Side-chain edits in a nanobody designed against a MarR family regulator

The target was a MarR family winged helix-turn-helix transcriptional regulator from Pseudomonadota.

Target sequence: MNQIDEINSLLSQNISLYDQWARAQGISYNMLAVLYGVSCYEGCTQKMIGERWGLPKQTVFSVCRQLKDKGWLDFEQADGDKREKLLHFTTQGRAAAEPIVDRLKAIETAVIGQVGAAEMENFINHLQRLNRITAQVIAQG

Starting nanobody, numbered sequentially rather than by an antibody scheme: EVQLVESGGGLVQTGDSLRLSCAASGSISGIMSSAWFRQAPGKQRELVARVYSPTFTVYADFAKVRFTISRDTAKQTVYLQMSSLRPEDTAVYYCAVRNLLDTYWGQGTQVTVSS

In silico complex, binder last:
Amino acid sequence: MNQIDEINSLLSQNISLYDQWARAQGISYNMLAVLYGVSCYEGCTQKMIGERWGLPKQTVFSVCRQLKDKGWLDFEQADGDKREKLLHFTTQGRAAAEPIVDRLKAIETAVIGQVGAAEMENFINHLQRLNRITAQVIAQG
Amino acid sequence: EVQLVESGGGLVQTGDSLRLSCAASGSISGIMSSAWFRQAPGKQRELVARVYSPTFTVYADFAKVRFTISRDTAKQTVYLQMSSLRPEDTAVYYCAVRNLLDTYWGQGTQVTVSS
Repeated sequence: MNQIDEINSLLSQNISLYDQWARAQGISYNMLAVLYGVSCYEGCTQKMIGERWGLPKQTVFSVCRQLKDKGWLDFEQADGDKREKLLHFTTQGRAAAEPIVDRLKAIETAVIGQVGAAEMENFINHLQRLNRITAQVIAQG
Repeated sequence: EVQLVESGGGLVQTGDSLRLSCAASGSISGIMSSAWFRQAPGKQRELVARVYSPTFTVYADFAKVRFTISRDTAKQTVYLQMSSLRPEDTAVYYCAVRNLLDTYWGQGTQVTVSS
């Protein structure tokens, strides 16, 4: 066990908390990622969800296809981007997703409030620096 | 290299309003949030406000009532509307844009509020 192993374990535990919460809502973590992304991201695409949630392209595609088949999602051509489609909820999809996403946002707001906005900024800065250095070290090898 | 350029600072009187703007010189991919920070003489840089989306913003306590952050994602522009300015708001104001790997900073714009 070293410090890199410890931080990765802590990050994995944080993800596991939200995975457990999603199951309590009756959905998978992957489903939660798509519902949250479509609800909250400006100009939401499948690529954006995959990058921000660390999910494989095929995983995101599969969930989005499932939601489209259920009549919850529509796809729309992005302005000036021929390779990416914007994701939007149908009326039915928004009604189904909104209660779950609103509860998650309330949890996130409470956690940020209890940790403190300044402390959250410091934590994010340290993670970005760690990732930048890690990428540099790997590129040197 | 993409640069962030702040504008709208200056010398104003107590009680005045100012609107700060920040624009990117080129495209920054994967923007997650945009923010304003400030640094008064002899103090550390502190968050003023951060916007993630039209419905998700974070404000420092001193800014919650008097300042409003907004963003035009199509133009990659972020704004800070400051009202009821006080001498203690005197600082250099910095724009920041964050994606997964990097935070981009502007050079700052001076705001000076006289009595």

All structures and effects reported here came from computational prediction, and none was measured.

1. The first mutant changed binder isoleucine 31 to alanine in CDR1 and serine 53 to glycine in CDR2. Ile31 had made a backbone hydrogen bond to target Arg52, while Ser53 grazed target Cys40 and Glu42. In the presence of both edits, predicted binding appeared enhanced, and this mutant became the current lead. Both positions kept their contacts, while binder Phe56 settled against target Ile112 and binder Leu100 lost its backbone bond to target Gln128. The smaller residues may have let the loops reseat, although neither edit could be credited alone.

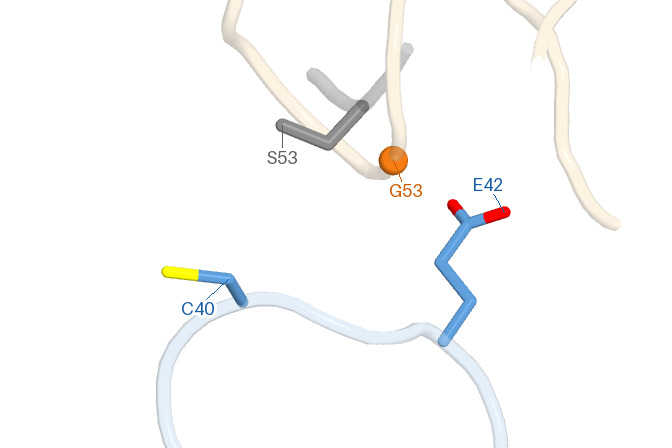
Serine 53 to glycine beside target Cys40 and Glu42, with the old side chain gray, the new residue orange and target residues blue. Here and below, any dashes link polar atoms that lie close in one sampled model; the text follows the consensus of the predictions, so the two can differ.

2. Tyrosine 52 to leucine in CDR2 was combined with arginine 98 to tyrosine and leucine 100 to serine in CDR3. Arg98 had formed a salt bridge with target Glu121 and rested against target Ile124 and Gln128; the other two made only glancing contacts. Predicted binding after these edits deteriorated sharply. The complex could not be modelled reliably, so loss of the charge pair was only a plausible cause.

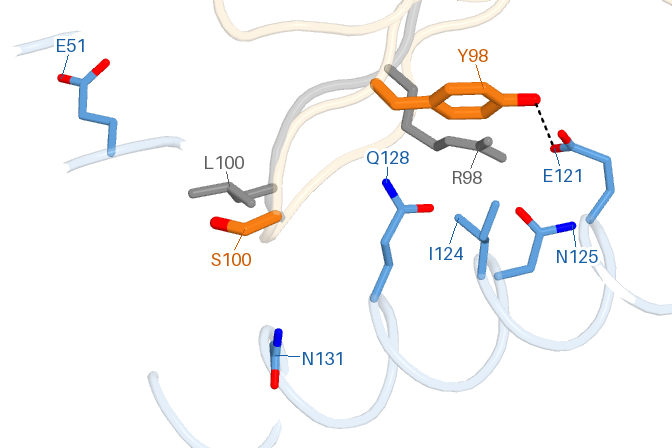
Arginine 98 to tyrosine and leucine 100 to serine, with target residues including Glu51, Glu121 and Gln128.

3. Glycine 30 to tryptophan in CDR1 accompanied threonine 103 to tyrosine in CDR3. Gly30 had brushed target Arg52, and Thr103 had hydrogen-bonded to target Gln128. The substitutions greatly reduced predicted affinity. New contacts formed, including Trp30 against target Met48, but the salt bridges from binder Arg71 to target Glu42 and binder Asp102 to target Arg132 disappeared. The added bulk probably shifted the binder away from these partners.

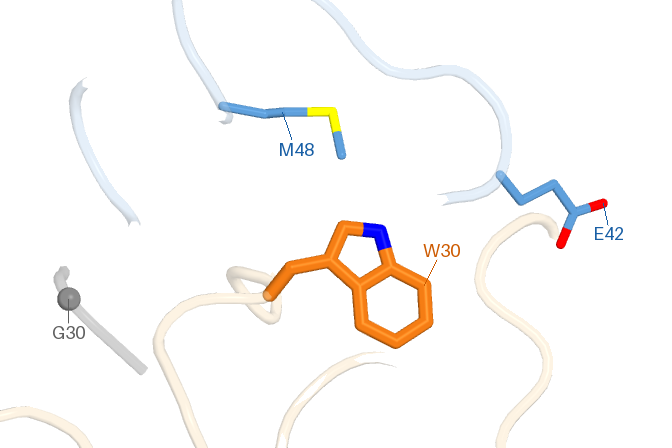
Glycine 30 to tryptophan near target Glu42 and Met48, with the old binder superimposed on the new pose.

4. Aspartate 102 to glutamate lengthened a CDR3 residue that had a salt bridge to target Arg132 and a backbone hydrogen bond to target Gln128. With this edit, modelled binding appeared unaffected, and the current lead was retained. Glu102 kept both interactions, suggesting that either acidic side chain could reach the arginine.

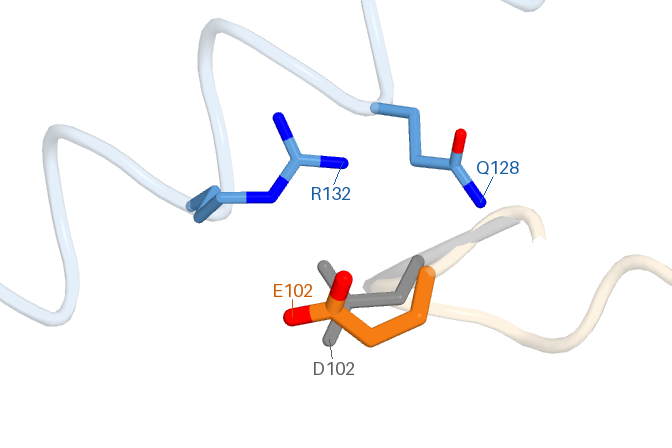
Aspartate 102 to glutamate, with target Gln128 and Arg132.

5. Arginine 98 to lysine exchanged one positive side chain for another at the salt bridge with target Glu121. Computed binding deteriorated severely. Lys98 still lay against target Ile124 and Gln128 but did not pair with Glu121. Charge alone therefore seemed insufficient, and the bridge probably needed the longer reach and broad guanidinium group of arginine.

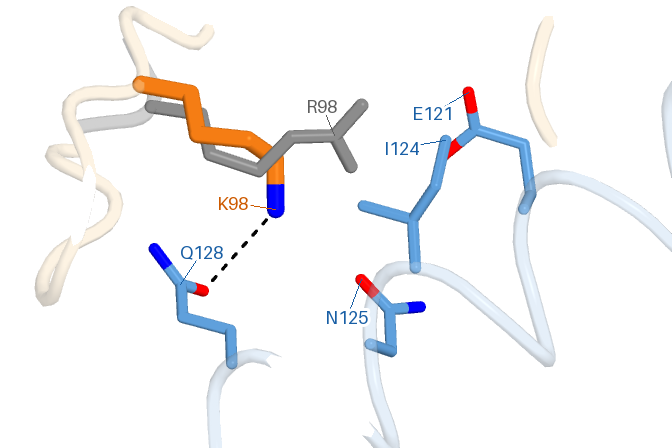
Arginine 98 to lysine, with target Glu121, Ile124, Asn125 and Gln128.

6. Methionine 32 to tyrosine in CDR1 was paired with the reversion of glycine 53 to serine. Met32 had leaned on target Arg52, and Gly53 had skimmed target Cys40 and Glu42. The pair was neutral with respect to predicted affinity and was not kept. Tyr32 met Arg52 only lightly, while binder Thr55 gained a hydrogen bond to target Lys105, so small losses and gains may have cancelled.

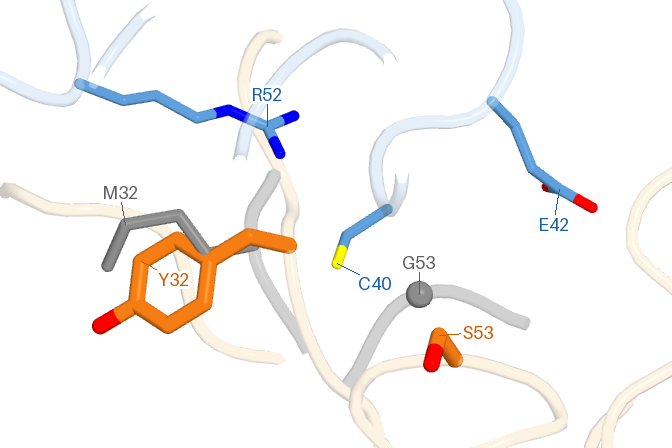
Glycine 53 to serine and methionine 32 to tyrosine, with target Cys40, Glu42 and Arg52.

7. Glycine 53 to aspartate, beside target Glu42, came with asparagine 99 to lysine in CDR3, where the backbone had bonded to target Gln128. In their presence, predicted binding appeared diminished. Lys99 preserved that bond, but Asp53 placed a negative charge near Glu42, and binder Ala31 lost its bond to target Arg52. Repulsion between the carboxylates was a likely cause, though the edits were not separated.

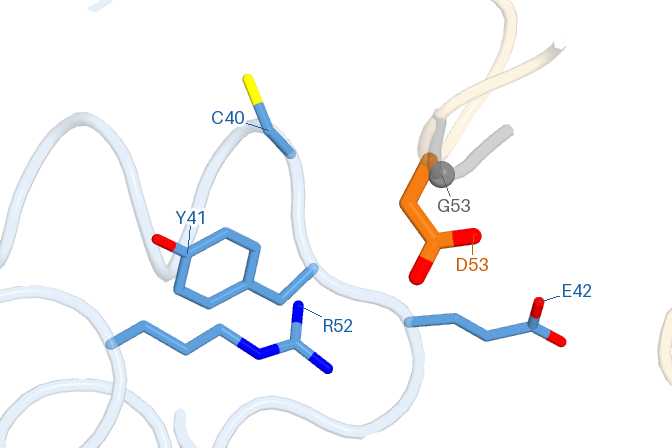
Glycine 53 to aspartate, with target Cys40, Tyr41, Glu42 and Arg52.

8. Phenylalanine 56 to tyrosine added a hydroxyl to the CDR2 ring that lay against target Ile112. Modelled binding after this edit deteriorated. Tyr56 only grazed target Thr109 and Ile112, suggesting that the polar group kept the ring from seating on this helical surface.

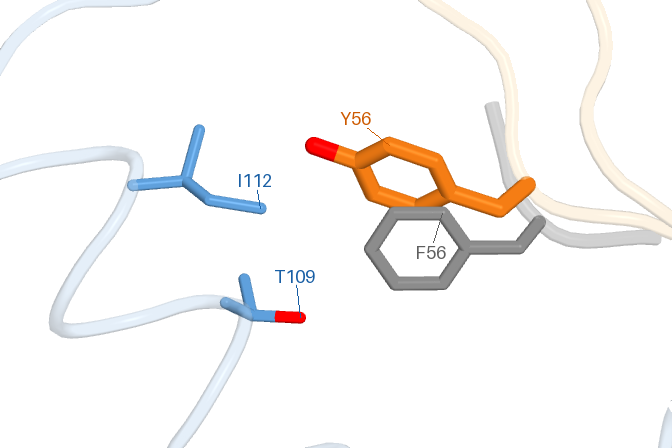
Phenylalanine 56 to tyrosine, with target Thr109 and Ile112.

9. Proline 54 to lysine replaced a CDR2 residue that had rested on target Glu42. The substitution enhanced predicted affinity and entered the current lead. Lys54 hydrogen-bonded to the backbone of target Ser39, formed a main-chain bond with target Cys40, and lay against Cys40 and Glu42. The gain plausibly came from hydrogen-bond donors that proline lacks, in both backbone and side chain.

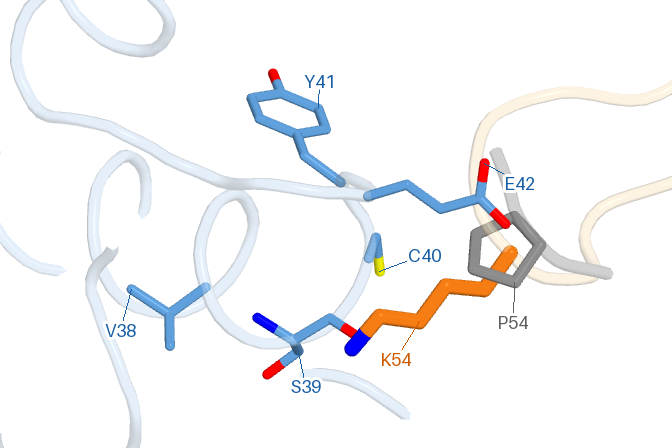
Proline 54 to lysine, with target Val38 through Glu42.

10. CDR3 received leucine 101 to alanine, aspartate 102 to glutamate and threonine 103 to serine. Leu101 had contacted target Asn131 and Arg132, Asp102 had paired with Arg132, and both Asp102 and Thr103 had bonded to target Gln128. With these edits, predicted binding appeared enhanced, and all were carried forward. Ala101 kept the backbone bond to Arg132, and binder Leu100 regained its bond to Gln128, but Glu102 only brushed Gln128 and Ser103 made no persistent contact. With so much lost, the contacts did not readily explain the gain.

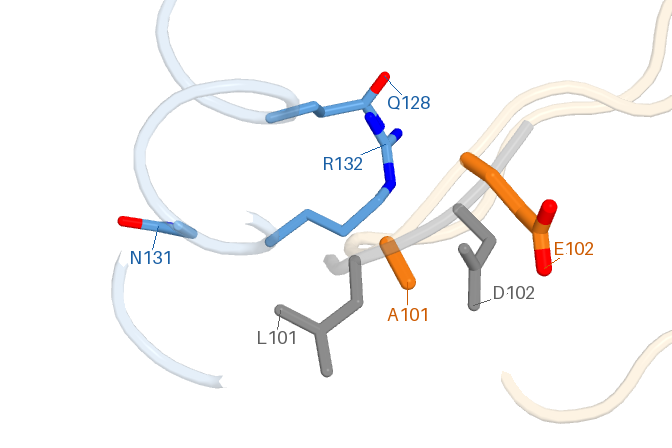
Leucine 101 to alanine and aspartate 102 to glutamate, with target Gln128, Asn131 and Arg132.

11. Tyrosine 59 to lysine in CDR2 joined arginine 98 to aspartate and glutamate 102 to serine. Tyr59 and Glu102 had lightly touched target Ala117 and Gln128, respectively, while Arg98 bridged to target Glu121. Computed binding deteriorated greatly. Asp98 and Ser102 disengaged, and binder Asn99 and Leu100 lost their backbone bonds to Gln128. Reversing the charge opposite Glu121 probably helped to dislodge CDR3.

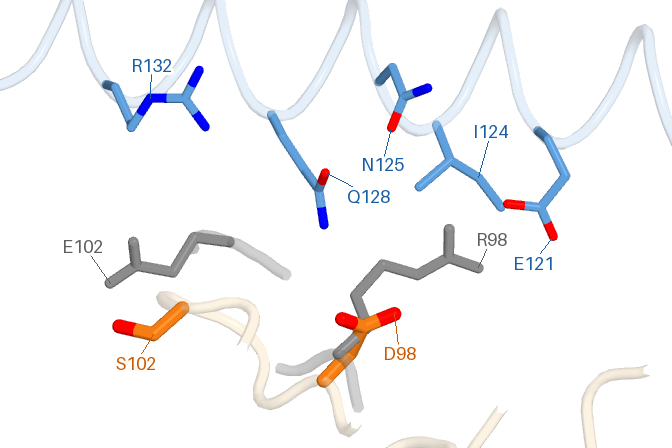
Arginine 98 to aspartate and glutamate 102 to serine, with target residues including Glu121, Gln128 and Arg132.

12. This mutant carried glycine 30 to glutamine, tyrosine 59 to glutamate and arginine 98 to tyrosine. Gly30 and Tyr59 had skirted target Arg52 and Ala117, whereas Arg98 engaged target Glu121 and Ile124. The substitutions sharply reduced predicted affinity. Gln30 reached target Gly43, Met48 and Arg52, but the salt bridges from binder positions 71 and 98 vanished, as did the CDR3 backbone bonds to target Gln128. The new contacts apparently could not replace these anchors.

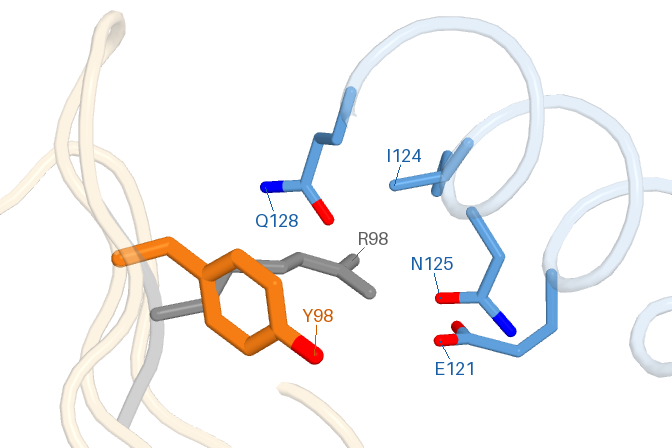
Arginine 98 to tyrosine, with target Glu121, Ile124, Asn125 and Gln128.

13. Arginine 98 to tyrosine was then made alone, at the same contact with target Glu121 and Ile124. In its presence, predicted binding appeared greatly diminished, and no dependable bound arrangement emerged. This edit thus sufficed for a large loss, presumably because a neutral ring could not pair with the glutamate.

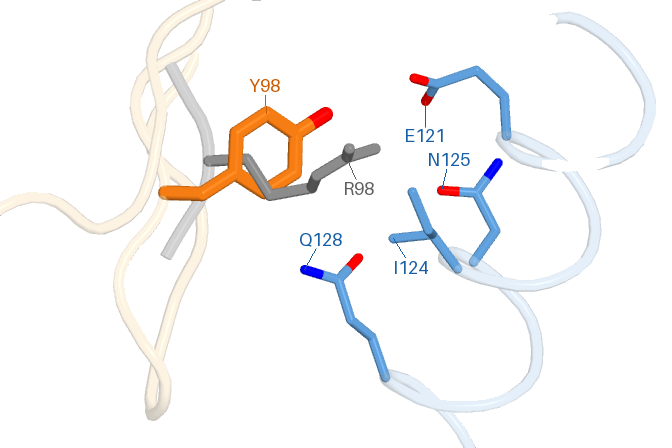
Arginine 98 to tyrosine beside target Glu121, Ile124, Asn125 and Gln128.

14. Lysine 54 to proline and alanine 101 to leucine restored two starting residues. Lys54 had engaged target Ser39 and Cys40, and the Ala101 backbone had bonded to target Arg132. Modelled binding deteriorated. Leu101 kept its bond, but Pro54 made none to Ser39, and binder Leu100 lost its bond to target Gln128. This agreed with a useful role for Lys54, although either reversion may have contributed.

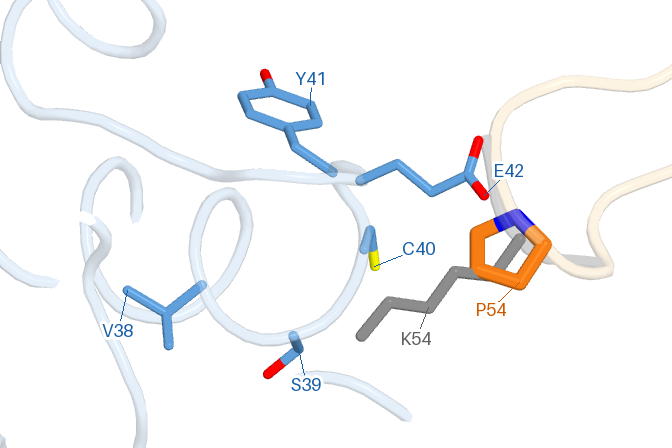
Lysine 54 to proline, with target Val38 through Glu42.

15. Phenylalanine 56 to leucine accompanied arginine 98 to tryptophan. Phe56 had lain across target Lys105, Glu108 and Ile112, and Arg98 had paired with target Glu121. The substitutions strongly reduced predicted affinity. The binder could not be placed with certainty, perhaps because both a packing surface and a salt bridge had been disturbed.

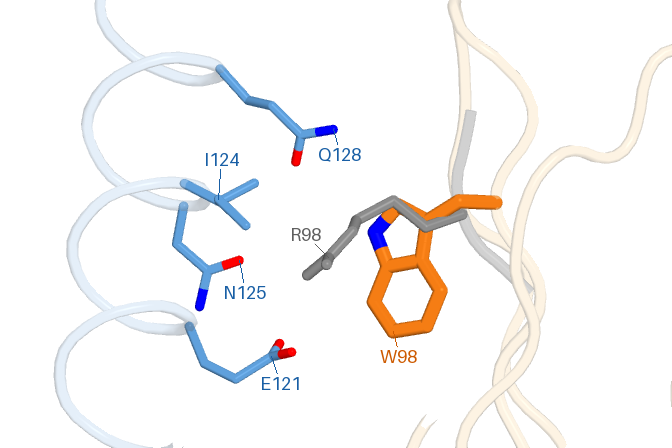
Arginine 98 to tryptophan near target Glu121, Ile124, Asn125 and Gln128, with the mutant superimposed on the earlier design's pose.

16. Leucine 100 to isoleucine altered a residue whose backbone bonded to target Gln128. With this edit, predicted binding appeared unaffected, and the current lead stood. Ile100 kept the bond, as might be expected of a contact made through the main chain.

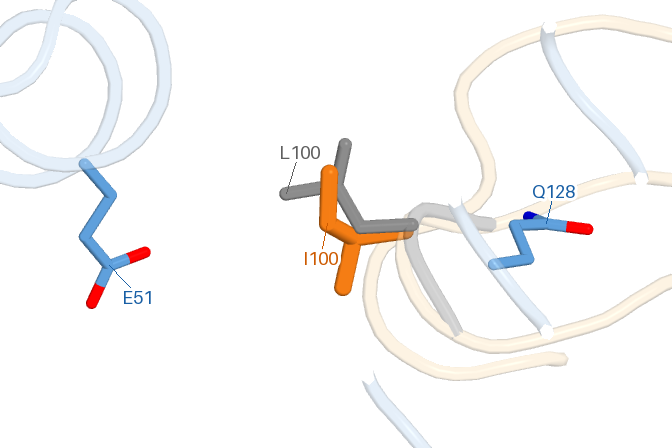
Leucine 100 to isoleucine, with target Glu51 and Gln128.

17. Binder tyrosine 52 to glutamate was combined with arginine 98 to tryptophan and alanine 101 to arginine. The old residues had, respectively, grazed target Ile124, paired with target Glu121 and bonded through the backbone to target Arg132. Computed binding deteriorated severely, leaving no trustworthy complex to inspect. Removal of Arg98 was again a likely cause, and a positive charge near Arg132 may have added to it.

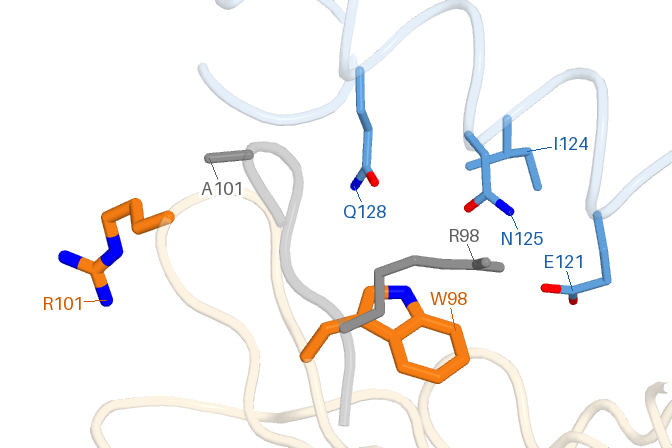
Arginine 98 to tryptophan and alanine 101 to arginine, with target Glu121, Ile124, Asn125 and Gln128, and the mutant overlaid on the earlier design's pose.

The best design overall was mutant 10, which differed from the start by Ala31, Gly53, Lys54, Ala101, Glu102 and Ser103. Its interface was modelled with confidence, and its predicted binding was far better than that of the starting nanobody.

Final sequence: EVQLVESGGGLVQTGDSLRLSCAASGSISGAMSSAWFRQAPGKQRELVARVYGKTFTVYADFAKVRFTISRDTAKQTVYLQMSSLRPEDTAVYYCAVRNLAESYWGQGTQVTVSS

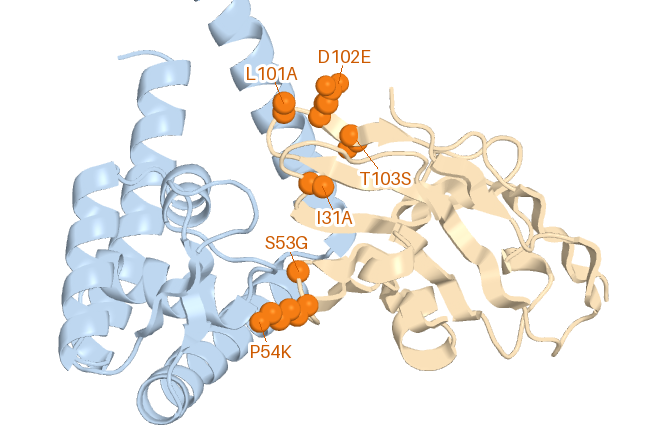
The final complex, with the target pale blue, the binder pale orange and side chains that differ from the start as orange spheres.

Above all, the predictions favored arginine at binder position 98, paired with target Glu121 and resting on target Ile124. Every mutant lacking it fared far worse, even with lysine in its place. Binder Arg50 and Leu47 also met Glu121, and framework Arg71 paired with target Glu42, although these positions were never edited. In CDR2, the predictions preferred lysine to proline at 54, against target Ser39 and Cys40, and phenylalanine to tyrosine at 56, which shared target Ile112 with binder Val58. Binder position 31 held target Arg52, and positions 99 to 101 held target Gln128 and Arg132, all through the backbone. Small side chains at 31, 53, 101 and 103 were favored, though only in combinations. The predictions argued against replacing Arg98 and, less certainly, against an acidic residue at 53 beside target Glu42 or large aromatic residues together at 30 and 103.